Mutating a minibinder against the Thoeris protein ThsB

The site on the TIR-like domain of bacterial ThsB poses a mixed chemical problem. Its helices expose aromatic and aliphatic side chains among many charged ones, so a binder has to cover the greasy patches without stripping water from charges it cannot pair. The starting binder is a helical protein of 72 residues.

Target sequence: MARRTFFSFHYQRDVWRANVVRNSGVVIGSSAAGFYDASLWEEAKKKGDVEIKKMIDEGLRNTSVTVVLIGAKSAGRKYINYEIEQSIKRGNGILGIHVHNIKNKDGETDEKGAVPTKLINGGYKVYNWPFDSDKFSKWVDDAYNAAN

Starting binder sequence: MSLKERLYAAVRESYRLARAGRWKEAFEVKAEVNRLVDELNARGEQKILAEYFDKMAAYAEKGGEDAAEYFR

Every structure and outcome here comes from computation, with nothing measured at the bench. Each design is compared with the parent sequence, meaning the best one so far.

The first design combines R19S, K24E and A26W, and it ranks worse than the start. In the parent, binder Arg19 lies against target Glu43 and makes a backbone hydrogen bond with Lys47, while binder Lys24 sits near the like charge of target Arg61. Binder Ala26 grazes target Leu40, where tryptophan may not fit. The mutant cannot be placed reliably on the target, so the cause stays open.

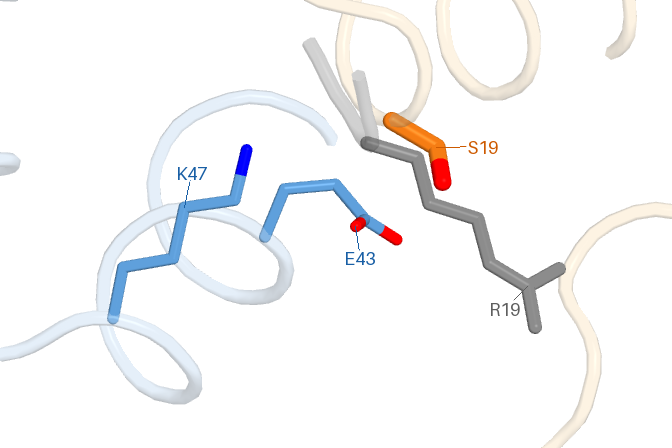
R19S beside target Glu43 and Lys47, with the old side chain gray, the new one orange and target residues blue. Each close-up shows one of several predicted models, with close polar atoms joined by dashes; the text goes by what most predictions agree on, which may be fewer bonds.

With V37Q and E61T, predicted affinity falls. Binder Val37 rests on target Arg22 and binder Glu61 brushes target Gln12, but neither replacement keeps a steady contact. The binder shifts, and its Asn34 and Ala50 lose their packing on target Arg22 and Trp16, respectively. Valine may support the arginine's aliphatic stem better than polar glutamine does.

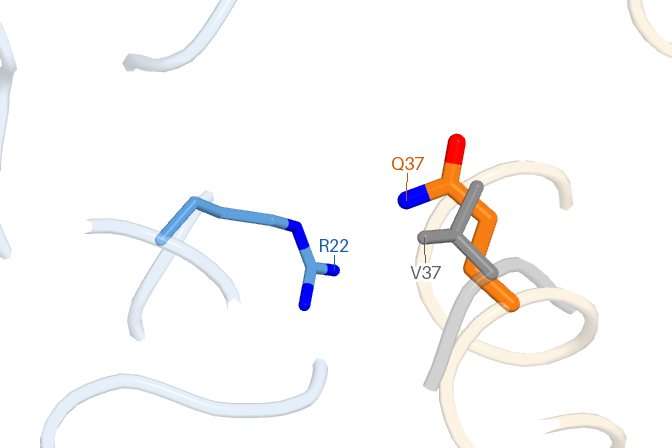
V37Q with target Arg22.

Y15W together with A67L is predicted to bind better. In helix 1, binder Trp15 keeps the tyrosine's packing and hydrogen bond with target Glu43, as an indole offers both a broad face and a donor. In a binder loop, Leu67 packs against target Ser39, which alanine hardly reaches. Binder Asn41 also gains a hydrogen bond to target Asn19. Either mutation could be responsible, and both enter the parent sequence.

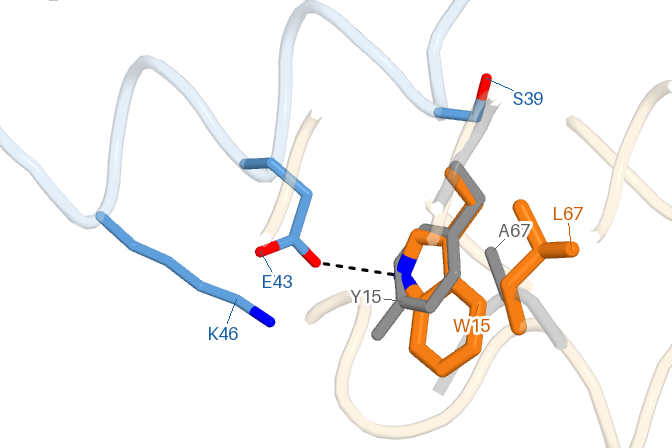
Y15W and A67L with target Ser39, Glu43 and Lys46.

The design carrying W15H and R19D ranks worse. The binder's smaller His15 only skims target Ser39 and Glu43, without the hydrogen bond. Binder Asp19 keeps the backbone bond with target Lys47 but sets a negative charge beside Glu43, and binder Ala18 comes off target Leu40. Both repulsion and thinner packing are plausible costs.

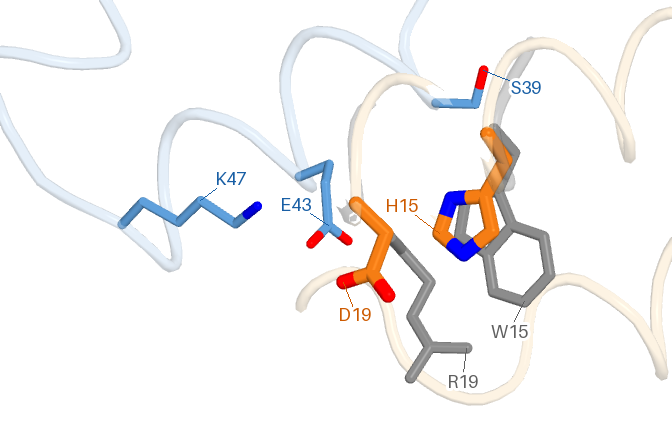
R19D and W15H with target Ser39, Glu43 and Lys47.

N34S plus M56A is expected to give a weaker binder. In helix 2, serine keeps Asn34's backbone hydrogen bond with target Arg22 but drops the bond to the backbone of target Ala32. In helix 3, binder Met56 spans target Tyr11, Asp37 and Ala38, whereas alanine reaches only Tyr11. The salt bridge from binder Lys30 to target Asp37 also goes. The shorter side chains probably leave this region underfilled.

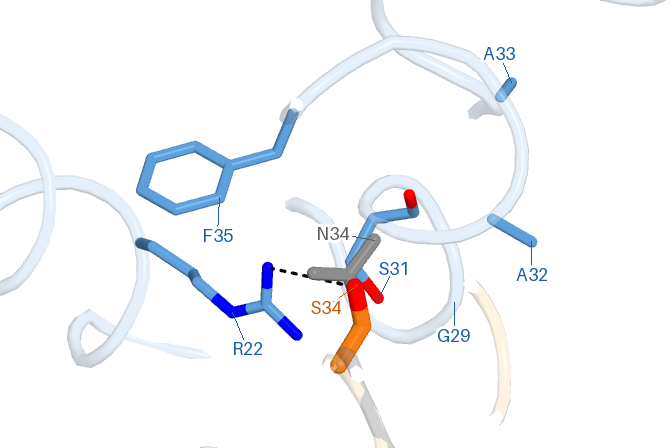
N34S with target Arg22, Gly29, Ala32 and Phe35.

Pairing A26Y with A60V makes predicted affinity fall sharply. The parent's Ala26 is just within reach of target Leu40, and its Ala60 sits against target Glu42. Both mutations add bulk, so crowding is possible, but there is no trustworthy model of the complex to check.

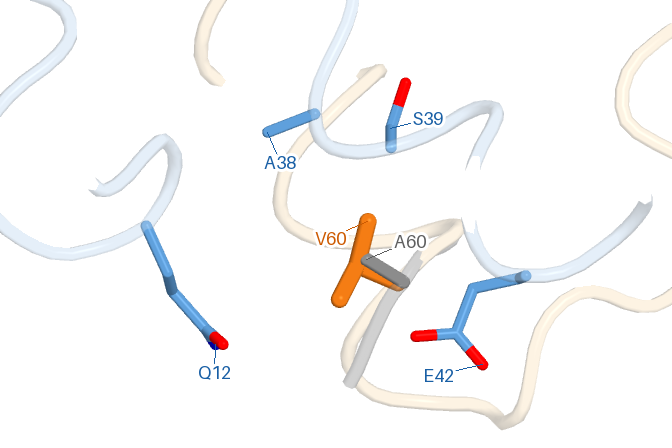
A60V with target Gln12, Ala38, Ser39 and Glu42.

A60V returns alongside G64S, and the design ranks worse. Binder Val60 touches target Gln12 as well as Glu42. In the binder loop, Ser64 loses glycine's backbone hydrogen bond with target Lys46, perhaps because that bond needs a conformation glycine adopts more easily. Binder Lys30 also loses its salt bridge to target Asp37. Since valine is accommodated here, Tyr26 is the likelier source of the previous, larger drop.

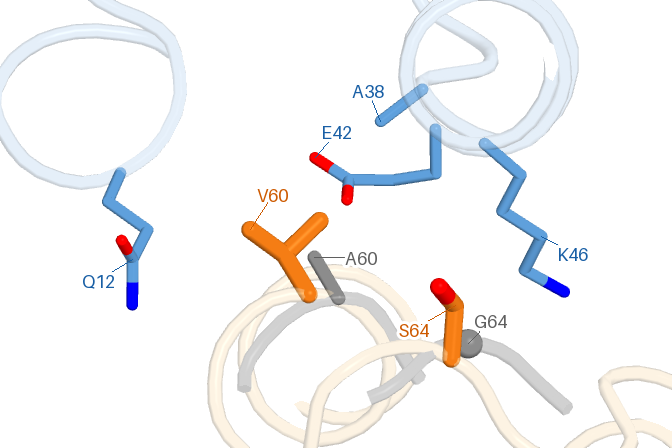
A60V and G64S with target Gln12, Ala38, Glu42 and Lys46.

F53D with L67N is predicted to bind far worse. Binder Phe53 covers target Val15, Trp16 and Asn19, a largely nonpolar patch where a carboxylate would be costly to bury. The other mutation removes the binder leucine that meets target Ser39. No dependable bound arrangement emerges, so this reading rests on the parent's contacts.

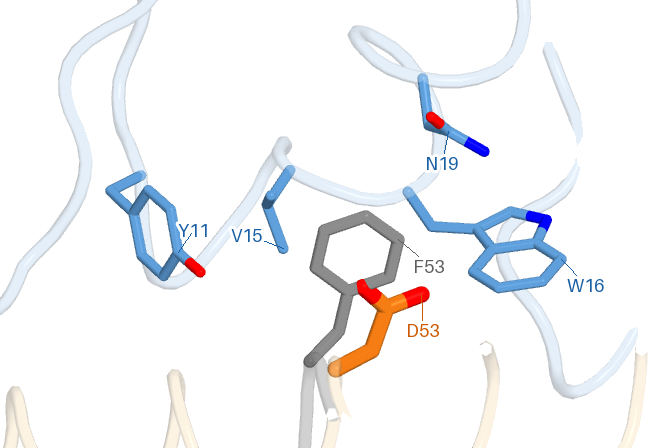
F53D laid onto the parent's pose, with target Tyr11, Val15, Trp16 and Asn19.

With S14K and A57I, predicted affinity rises. Binder Ser14 scarcely meets target Leu40, but lysine lies along it, forms a salt bridge with target Asp37 and hydrogen bonds to Ser39. Its hydrocarbon stem and charged tip seem well matched to this mixed surface. Binder Ile57 packs against target Tyr11 and Gln12, which alanine only grazes. The contributions cannot be separated, and both mutations are carried forward.

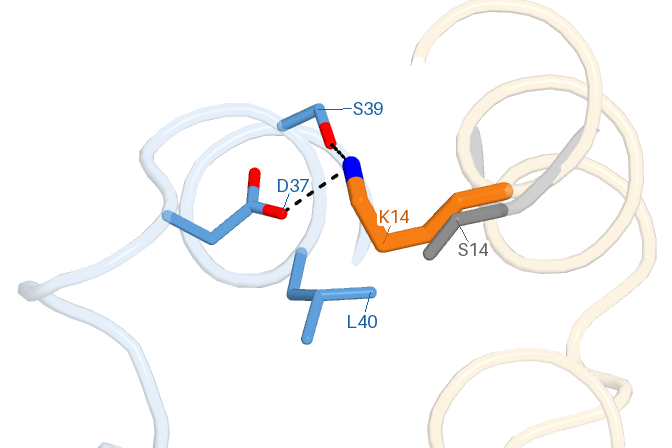
S14K with target Asp37, Ser39 and Leu40.

The combination of V11N, E28R and K47E ranks better. Binder Asn11 makes only a glancing contact with target Asp37, and binder positions 28 and 47 have no steady partner on the target before or after. Binder Leu67 even loses its packing on target Ser39. The contacts do not explain the gain, but all three mutations join the parent sequence.

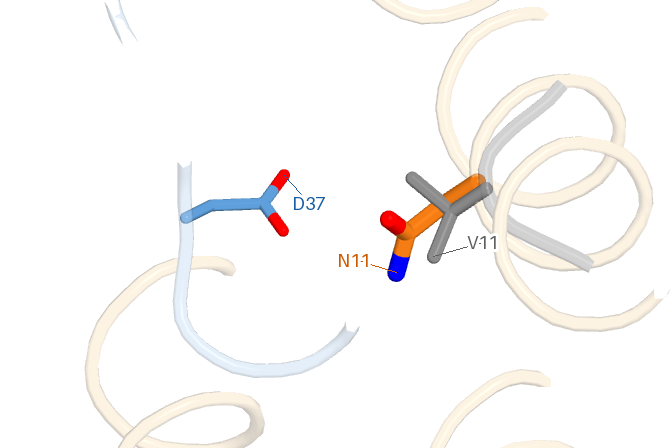
V11N with target Asp37.

W23E and D38Q together are expected to make a much weaker binder. In helix 2, Trp23 nestles among target Leu40, Glu43, Ala44, Met55 and Glu58 and hydrogen bonds to Glu51. Glutamate would give up that coverage and bring its charge among acids. Neutral glutamine, meanwhile, cannot reproduce the salt bridge from binder Asp38 to target Arg22. Either loss might suffice, and the mutant's placement is too uncertain to tell.

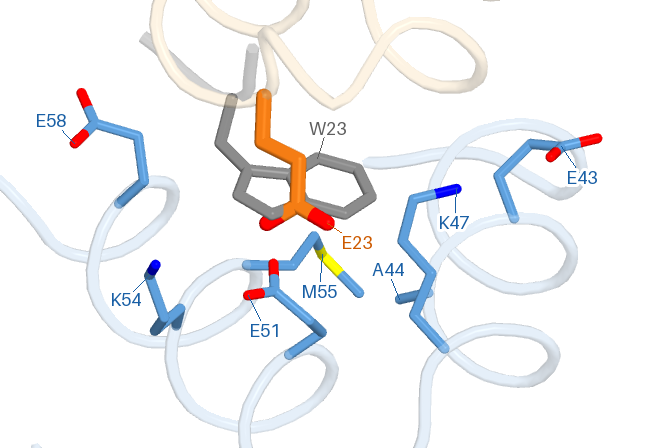
W23E laid onto the parent's pose, with target Glu43, Ala44, Glu51, Met55 and Glu58.

Predicted affinity falls with W15A and N34D. Binder Ala15 gives up the indole's packing on target Ser39 and Glu43, along with its hydrogen bond. Binder Asp34 gains a salt bridge to target Arg22, and binder Arg19 gains one to target Glu43 while nearing the like charge of Lys46. Binder Lys30 loses its bridge to target Asp37. The new ion pairs apparently do not repay the losses.

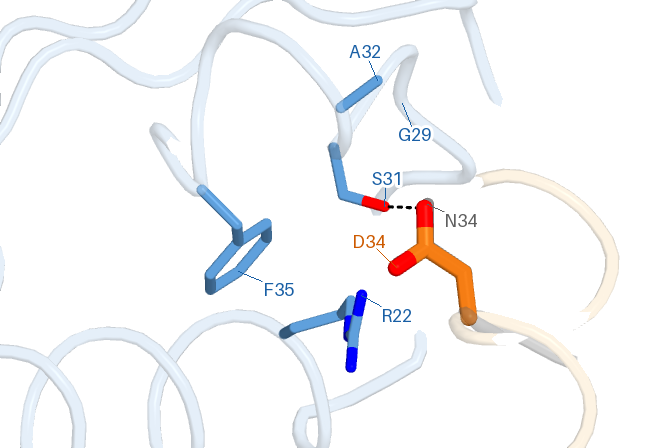
N34D with target Arg22, Gly29, Ser31, Ala32 and Phe35.

The design with A18V and M56A ranks far worse. Binder Val18 still meets target Leu40 and Glu43, but binder Trp23 loses its packing on target Glu43 and Glu58, as though the branched side chain wedges the surfaces apart. Binder Ala56 retains only a faint touch on target Ala38, where methionine also covers Tyr11, Asp37 and Ser39. Both designs containing M56A lose ground, although neither tests it alone.

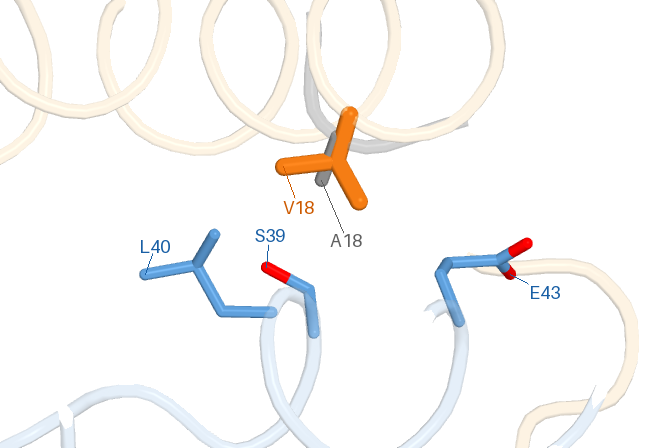
A18V with target Ser39, Leu40 and Glu43.

W15H, A18N and W23I in combination are predicted to bind much worse. Binder His15 touches target Glu43 without a hydrogen bond, binder Asn18 keeps only target Leu40, and binder Ile23 has no lasting contact at all. Nearby, the binder's Arg19, Lys24 and Lys30 lose interactions too. Isoleucine's failure to engage suggests that position 23 needs reach and shape as well as hydrophobicity.

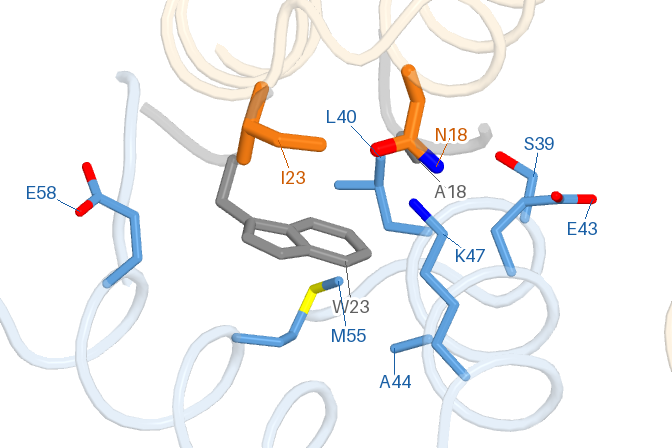
W23I and A18N with target Leu40, Glu43, Ala44, Met55 and Glu58.

For F53Q with G63L, predicted affinity drops steeply. Glutamine removes the binder's ring from target Val15, Trp16 and Asn19, this time without adding charge, so lost aromatic packing could explain both results at position 53. However, binder Gly63 lies close to target Glu42 and Lys46, and leucine could distort that loop. The modelled complex is too uncertain to decide between them.

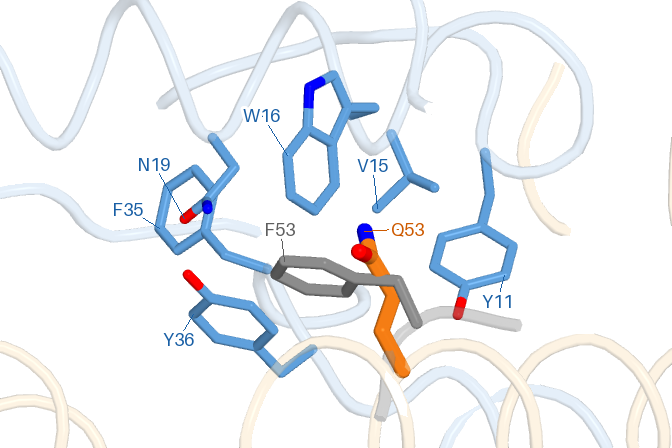
F53Q with target Tyr11, Val15, Trp16 and Asn19.

D38E paired with D54P ranks far worse. Binder Asp38 bridges to target Arg22 and hydrogen bonds to the backbone of Gly29, a geometry the longer glutamate may miss. Proline removes the charge that pairs binder Asp54 with target Lys105 and probably disrupts helix 3. With no reliable placement for the mutant, both explanations remain inferences.

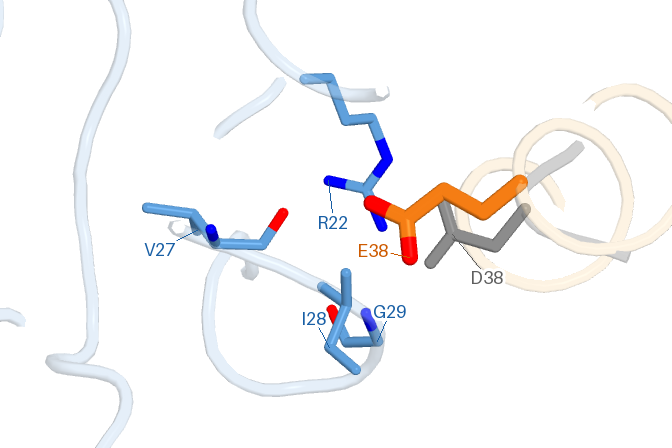
D38E laid onto the parent's pose, with target Arg22, Val27, Ile28 and Gly29.

The best design overall carries V11N, S14K, Y15W, E28R, K47E, A57I and A67L. It ranks far better than the start, and its interface is predicted with confidence.

Final binder sequence: MSLKERLYAANREKWRLARAGRWKEAFRVKAEVNRLVDELNARGEQEILAEYFDKMIAYAEKGGEDLAEYFR

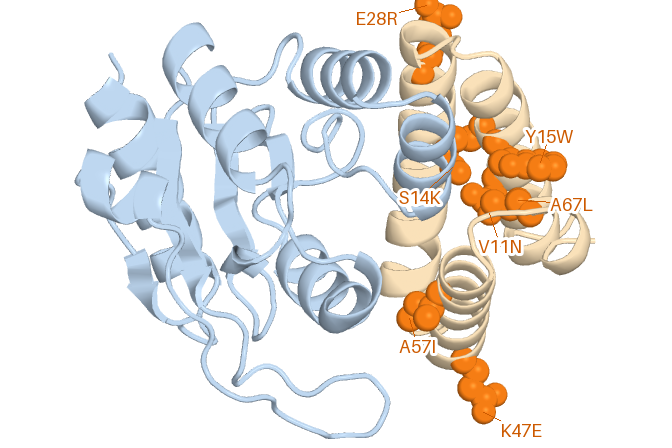
The whole final complex, with the target pale blue, the binder pale orange and the side chains that differ from the start as orange spheres.

The predictions favor a binder that covers this target's nonpolar patches with aromatic rings: Trp23 and Phe27 over target Leu40 and Met55, and Phe53 over target Val15 and Trp16. Around these, they favor binder Trp15 as a broad hydrogen bond donor against target Glu43, Met56 reaching across target Tyr11 and Asp37, and Ile57 against target Gln12. Complementary charges complete the interface, with binder Lys14 and Lys30 at target Asp37, binder Asp38 at target Arg22, and binder Asp54 at target Lys105.

Because the mutations come in groups and Phe27 is never varied, advice on single positions is inferred. Within that limit, the predictions favor keeping the binder small at Ala18 and Ala26 and retaining its loop glycines at 63 and 64. They disfavor acids facing target Glu43, smaller or polar replacements for the aromatic residues and Met56, and proline within helix 3.